Mutating a helical minibinder against a Pirellulaceae phosphatase-domain protein

Target, a tyrosine specific protein phosphatases domain-containing protein from Pirellulaceae (possibly one domain of it): MLPYVLYVSVVWHVVRLLSREPKANALNDELVLSRRLLEHELPEGIASVVDLTCEFTEPKDRWSLQSYLCHPMLDGTGSTSNEIRELADEIIKMPKPVLIHCAQGHGRTGLVAAAVLIVSGEAKTAADAIAMIQAVRPGVELNKAQRLILEQI

Starting minibinder, 90 residues: NHDDEELDEFIEFLFRLIIAVIRILRRMYEEAEDDRDELELIAETARDIAEELREFLEEIDDDNPEIRMRAEELYETLIEFARAVERRLQ

Predicted complex (target, then binder):
Amino acid sequence: MLPYVLYVSVVWHVVRLLSREPKANALNDELVLSRRLLEHELPEGIASVVDLTCEFTEPKDRWSLQSYLCHPMLDGTGSTSNEIRELADEIIKMPKPVLIHCAQGHGRTGLVAAAVLIVSGEAKTAADAIAMIQAVRPGVELNKAQRLILEQI
Amino acid sequence: NHDDEELDEFIEFLFRLIIAVIRILRRMYEEAEDDRDELELIAETARDIAEELREFLEEIDDDNPEIRMRAEELYETLIEFARAVERRLQ
């Protein structure tokens, strides 16, 4: 029996304790990007959370929010452009500010945040959206599959 | 057998990682002074790992009492440490 969830949680803490990256970065007045947050780490004033993780067992009600959306994504794989466009449309309707997170706040978070920028009209291209995100959270990197998804939105 | 030995070795490695985290957390606690944000982060880290250990303990078989005992010791260490940190926050 492989204790996968315990392993992932412990490794996540090791990485977090060694990292100098901020837990969260504001993209604009409406969107905040972050890694997985511990209960006391939620920034003040967040109205909505979008949780993209599939690898943690967390209580879904640990924060008092106006809106909570759980959209589990496998790290680096498995999403379609239609799925991501629909998710972006849903996020645009949520009470602001919206915090979007995955485990590290890089690939999955970057993909979804970029999709929101494109669908809202704030970015014209995938490259523009990624550049806007990297300007506030430089560690964000989309893999090849994620970039292709974004280009098809 | 070979698969059981590999699993036990992985679990032992994982326990050593948890011990390393505990040592880091104790050092952070000693250095935190009155930084309440730091103290809250330290306590919550200990409790997050303890909760995952508790779930691990609920899932393991009675076939491995040594692993169960070690996990229980780590759990109690993390909980006692978290409580000590939290008392300072009060």
């Amino acid at each position: 029996m492989l204790p996968y969830v315990l392993y992932v949680s412990v490794v996540w803490h090791v990485v977090r304790l060694l990292s100098r990256e901020p837990k969260a970065n504001a993209l604009n007045d409406e969107l905040v990007l972050s890694r997985r947050l511990l209960e006391h780490e939620l920034p003040e004033g967040i109205a909505s959370v979008v949780d993209l993780t599939c690898e943690f067992t967390e209580p879904k009600d640990r924060w008092s929010l106006q809106s909570y959306l759980c959209h589990p994504m496998l790290d680096g794989t498995g999403s379609t452009s239609n799925e991501i466009r629909e998710l972006a449309d849903e996020i645009i309707k949520m009470p602001k500010p919206v915090l979007i997170h995955c485990a590290q706040g890089h690939g999955r978070t970057g993909l979804v945040a970029a999709a929101v920028l494109i669908v809202s009209g704030e970015a014209k291209t995938a490259a523009d959206a990624i550049a806007m995100i990297q300007a506030v959270r430089p560690g964000v990197e989309l893999n090849k599959a994620q970039r292709l998804i974004l280009e098809q939105i | 057998n070979h698969d059981d030995e590999e699993l036990d070795e992985f679990i032992e490695f994982l326990f050593r990682l948890i011990i390393a985290v505990i040592r880091i957390l104790r050092r952070m606690y000693e250095e935190a002074e009155d930084d309440r944000d730091e103290l809250e982060l330290i306590a919550e880290t200990a409790r997050d790992i303890a909760e995952e250990l508790r779930e691990f303990l609920e899932e393991i078989d009675d076939d491995n009492p040594e692993i169960r005992m070690r996990a229980e010791e780590l759990y109690e260490t993390l909980i006692e440490f978290a409580r000590a940190v939290e008392r300072r926050l009060q």

The site had a hydrophobic side and a polar side. Target L2 and P3, followed by the helical L6, Y7, V10 and L17, formed a nonpolar strip that met binder helix 1, along with L53 and F56 of binder helix 2. Elsewhere, helix 2 faced target S9, H13 and R16 and the target loops carrying R36, L38, E39, H40, T57 and E58. All structures were computed, and each outcome came from a prediction model's assessment of the interface, with nothing measured. Each step was compared with the reference, the best design up to that point.

Step 1, I49->L in helix 2, scored level with the starting design and was not kept. The isoleucine had rested against target H13, and leucine held that contact while also reaching target V10. Binder E52 meanwhile lost touch with target L6. The two similarly sized hydrophobic side chains appeared to suit this spot about equally.

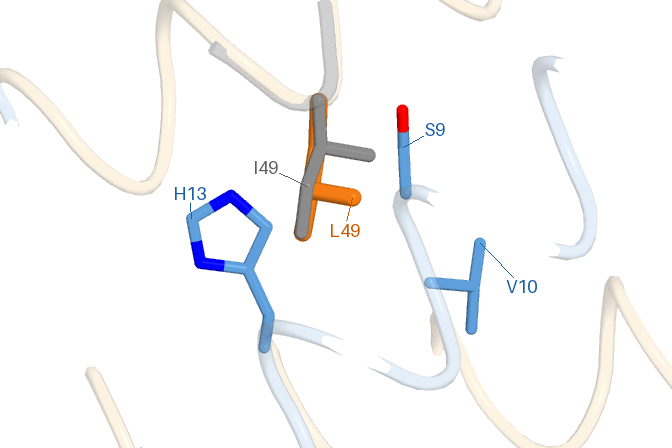
I49->L beside target S9, V10 and H13, with the old side chain in gray, the new one in orange and target residues in blue. Each close-up shows one of several predicted models, with close polar atoms joined by dashes; the description keeps to bonds found in a majority of the models.

Step 2, E44->S in helix 2, scored below the reference and was dropped. The glutamate had lain against target L38, E39 and H40, hydrogen bonding to the backbone of the last two and to the H40 side chain. Serine kept only the L38 contact and the side-chain bond. Losing hold of the loop backbone probably cost more than was gained by removing a negative charge near target E39.

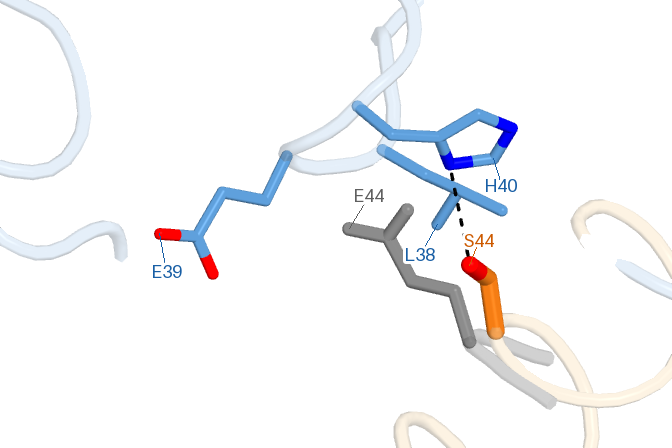
E44->S with target L38, E39 and H40.

Step 3, V21->I/E52->D, scored above the reference and replaced it. In helix 1, valine had only grazed target V14 and L17, whereas isoleucine, one carbon larger, settled against both. In helix 2, the shorter aspartate gave up target L6 and a hydrogen bond to target T57, and bonded instead to the hydroxyl of target S9. Either fuller hydrophobic packing or the new bond could have helped, since neither mutation was tried alone.

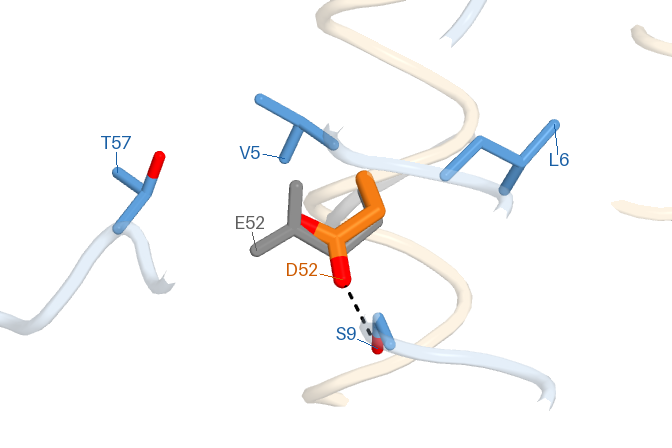
E52->D with target V5, L6, S9 and T57.

In step 4, I18->V/E44->R scored far below the reference and was discarded. Binder I18 in helix 1 had touched target V10, and binder E44 had held the target H40 loop. The variant could not be placed reliably on the target, so there were no new contacts to read. Arginine cannot accept hydrogen bonds from backbone amides as a carboxylate does, which made it a plausible cause, though the smaller valine may have contributed.

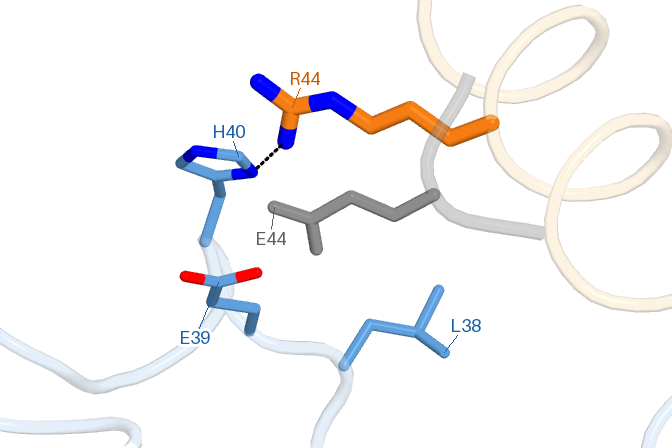
E44->R with target L38, E39 and H40.

Step 5 tried I21->L/E55->M, which scored below the reference and was set aside. Leucine still met target V14 but no longer reached target L17. In helix 2, methionine leaned on target T57, where glutamate had only brushed target V5 and T57. The altered branching at 21 or the loss of a polar group at 55 might have been responsible. New contacts from binder L7 and I18 to target P3 and L6 evidently did not compensate.

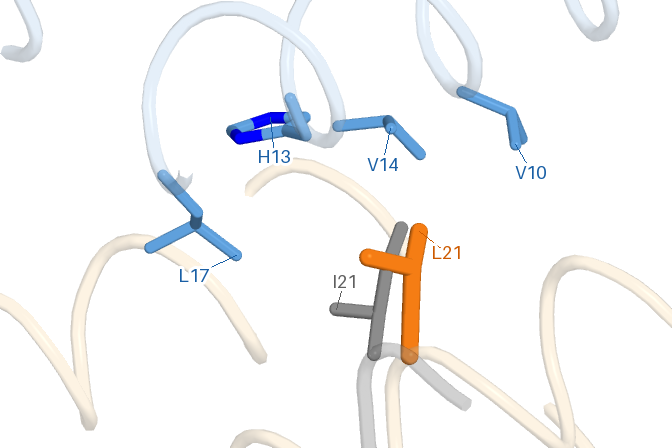
I21->L with target V10, H13, V14 and L17.

Step 6, L14->F in helix 1, scored far below the reference, so leucine stayed. It had sat against both L6 and Y7 of the target, while phenylalanine touched only Y7. Both side chains are hydrophobic, which pointed to shape: a broad, rigid ring probably could not fit against the target helix as leucine did.

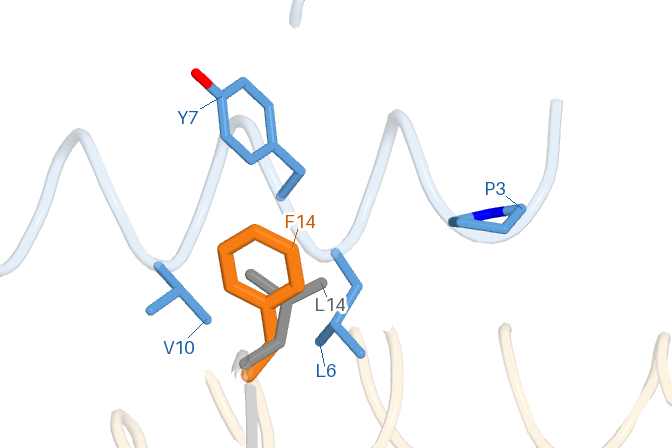
L14->F with target P3, L6, Y7 and V10.

With E51->R in helix 2, step 7 scored above the reference and was carried forward. Glutamate had made no lasting contact with the target. Arginine reached target P59, although it also came near the positive target R36. Its long side chain added packing, and the charge reversal may have suited the acidic target E58 next to that proline.

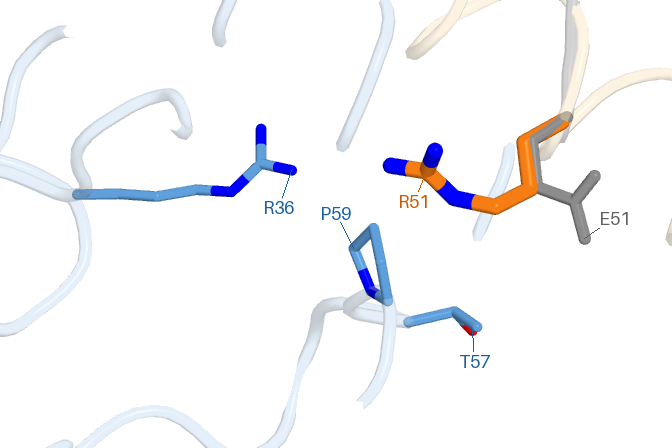
E51->R with target R36, T57 and P59.

Step 8, F56->L in helix 2, scored below the reference and was not retained. The phenyl ring had covered target P3 and L6, and the smaller leucine hardly reached either. Contacts shifted elsewhere, including a new hydrogen bond from binder D48 to target S9, but this nonpolar patch seemed to need the reach of an aromatic ring.

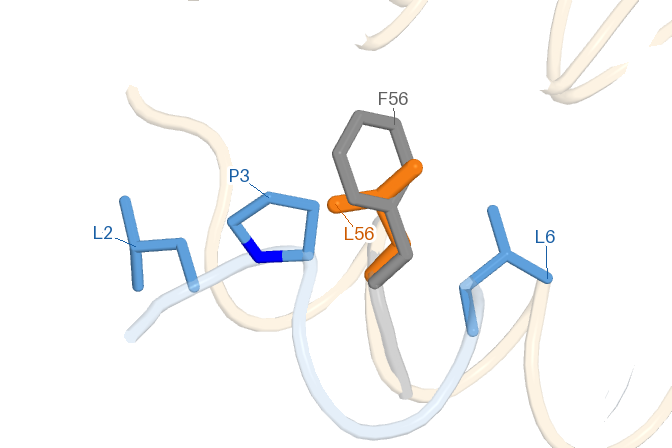
F56->L with target L2, P3 and L6.

In step 9, E44->D scored above the reference and took its place. Aspartate still lay against target L38, E39 and H40 and bonded to both the backbone and side chain of H40. The bond to the target E39 backbone disappeared, as did the contact between binder L7 and target L2. Set beside serine, this suggested that a carboxylate holding the H40 backbone was what mattered. The contacts did not explain the gain itself, though a shorter side chain has less flexibility to lose.

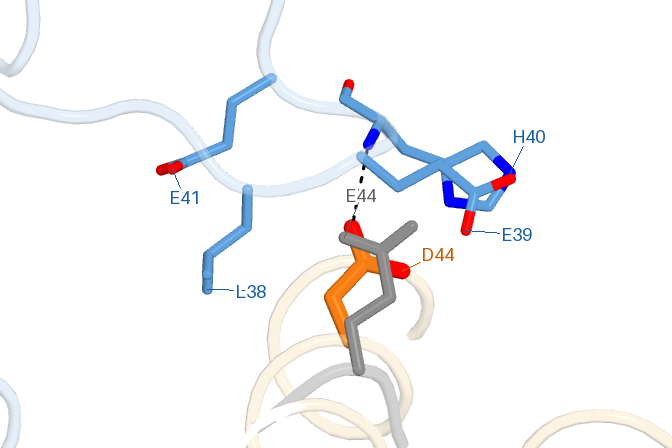
E44->D with target L38, E39, H40 and E41.

Step 10, F10->W/D52->Q, scored about even with the reference, which stood. In helix 1, phenylalanine had spanned target L2, P3 and Y7, while tryptophan met only L2. Glutamine stayed against target S9 but traded its hydrogen bond there for bonds to the backbone and side chain of target T57. Both mutations may have been neutral, or a gain from one may have masked a loss from the other.

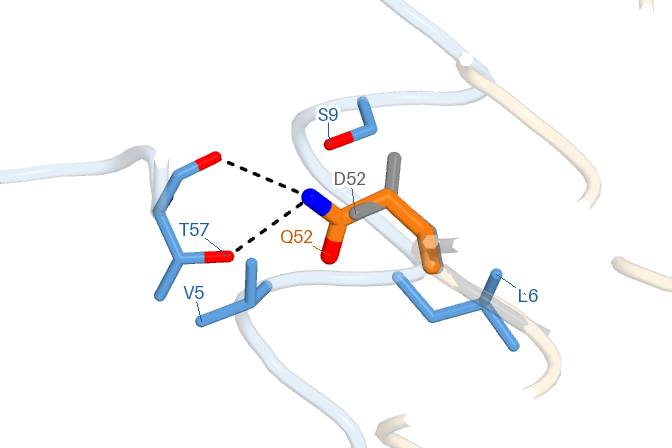
D52->Q with target V5, L6, S9 and T57.

Step 11 made L17->M in binder helix 1 and scored on a par with the reference, so it was not adopted. Methionine rested on target V10 just as leucine had. A flexible nonpolar chain of similar size apparently served that contact equally well.

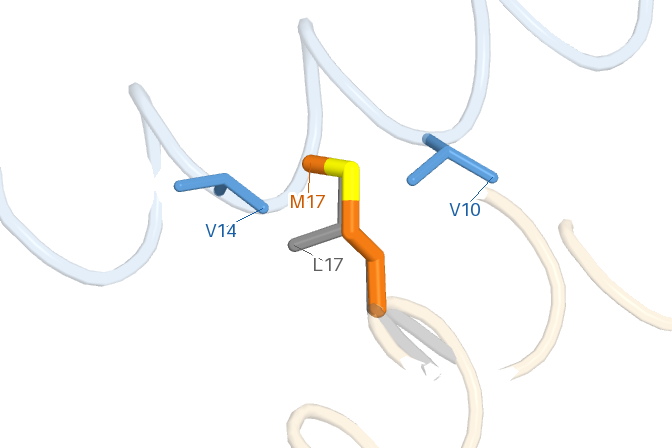
Binder L17->M with target V10 and V14.

Step 12, D44->T/E59->K, both in helix 2, scored far below the reference and was dropped. Threonine still touched target L38 and H40 but made neither of the aspartate's hydrogen bonds. Lysine lost the faint contact that binder E59 had made with target M1. The missing bonds at 44 were the likelier cause, in line with the serine result, but the charge reversal at 59 could not be excluded.

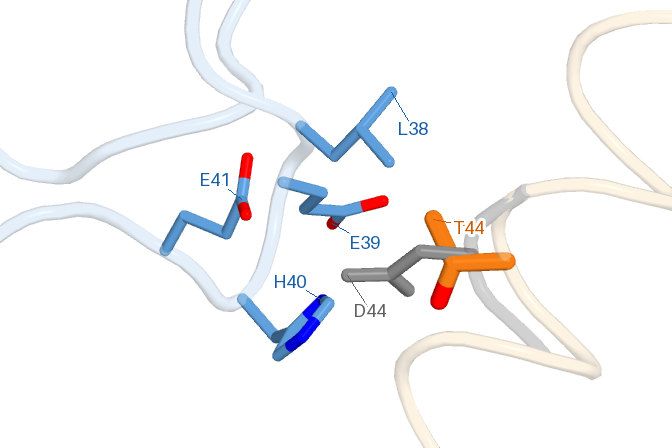
D44->T with target L38, E39, H40 and E41.

The helix 1 pair L7->M/A20->G, in step 13, scored level with the reference and was not kept. Leucine had lain against target M1, while methionine only skimmed target M1 and P3. Position 20 had no stable target contact as either alanine or glycine. Packing at the very end of the target chain seemed to count for little.

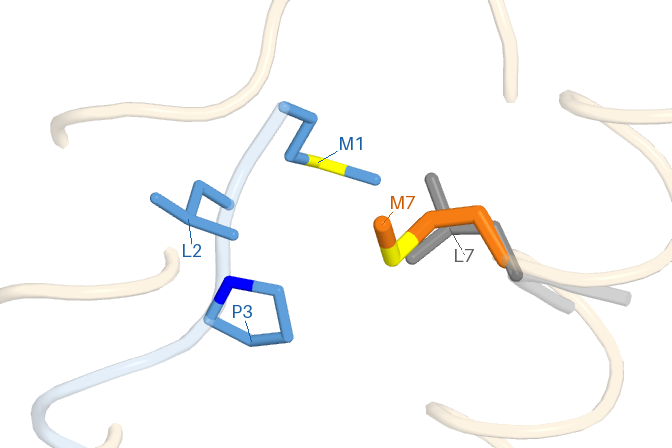
L7->M with target M1, L2 and P3.

Step 14 returned to I49->L, which scored about the same as the reference and left it unchanged. As in step 1, leucine added target V10 to the existing contact with target H13. In two different backgrounds, then, this extra contact brought no clear gain in predicted binding.

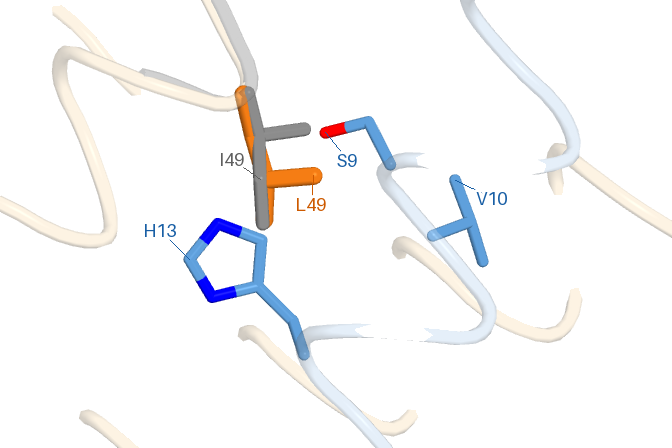
I49->L with target S9, V10 and H13.

Step 15, L41->E/F56->Y in helix 2, scored even with the reference and was not carried forward. Binder L41 had touched target E41. The new glutamate formed a salt bridge with target R16 but sat near the like charge of target E41, so the effects may have cancelled. Tyrosine preserved the ring contacts with target P3 and L6 that leucine had largely lost in step 8. Elsewhere, binder I21 lost target L17, while binder L7 and L14 picked up target L2 and V10.

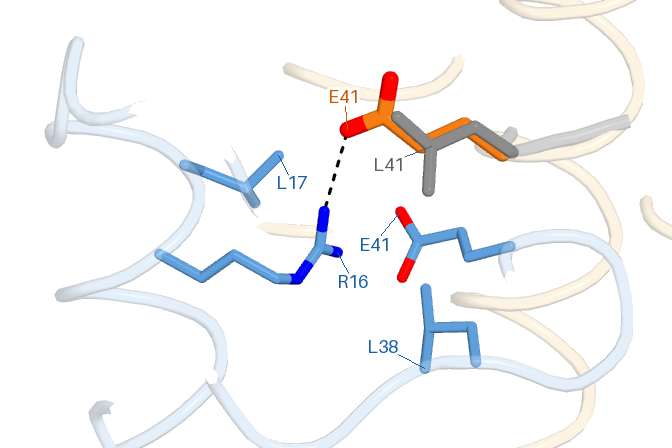
Binder L41->E with target R16, L17, L38 and E41.

In step 16, F10->W/L14->D scored below the reference and was discarded. Tryptophan kept target P3 and Y7 but lost L2, and binder F56 slipped off target P3. Aspartate stayed against target L6 and Y7, placing a charge on the nonpolar surface that leucine had covered. The cost of stripping water from that charge was the likelier problem, since tryptophan had been tolerated in step 10, albeit with a different partner.

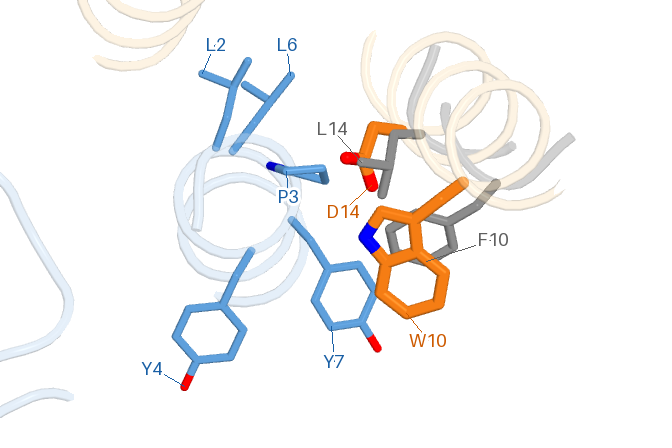
F10->W/L14->D with target L2, P3, Y4, L6 and Y7.

The best design overall was the one from step 9, carrying V21->I/E44->D/E51->R/E52->D. It scored far above the start, and its interface was predicted with confidence. In its modelled complex, binder R51 also formed a salt bridge with target E58 and a hydrogen bond to the backbone of target T57.

Final sequence: NHDDEELDEFIEFLFRLIIAIIRILRRMYEEAEDDRDELELIADTARDIARDLREFLEEIDDDNPEIRMRAEELYETLIEFARAVERRLQ

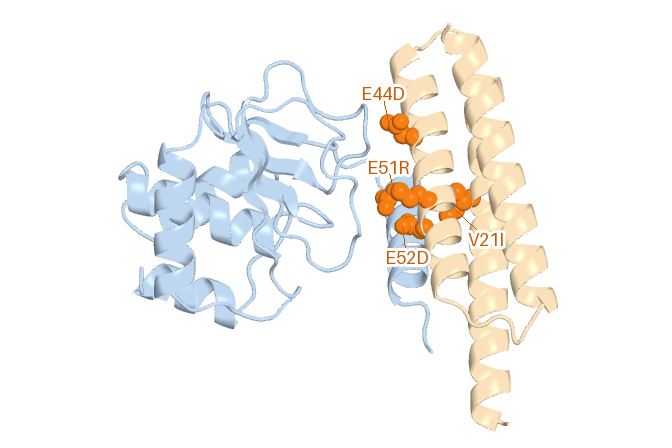
The whole final complex, with the target in pale blue, the binder in pale orange and side chains that differ from the start as orange spheres.

Along the target's nonpolar strip, the predictions favored hydrophobic side chains of matching shape. That meant leucine at binder 14 against target L6 and Y7, and an aromatic ring at binder 56 over target P3 and L6. Isoleucine at binder 21 covered target V14 and L17, though its benefit was seen only in a pair. Binder 7, 10, 17 and 49 tolerated the similar hydrophobic residues tried there without improving.

On the polar side, the predictions favored a carboxylate at binder 44, preferably aspartate, bonded to target H40, and arginine at binder 51 reaching target T57, E58 and P59. Binder 52 accommodated polar side chains that bonded to target S9 or T57. Binder T45 and D48 engaged target H13, R16 and R36 in both the starting and final designs, but were never mutated. The changes to avoid, by these predictions, were removing the acid at binder 44, shrinking the ring at 56 to leucine, and placing phenylalanine or, probably, a charge at 14.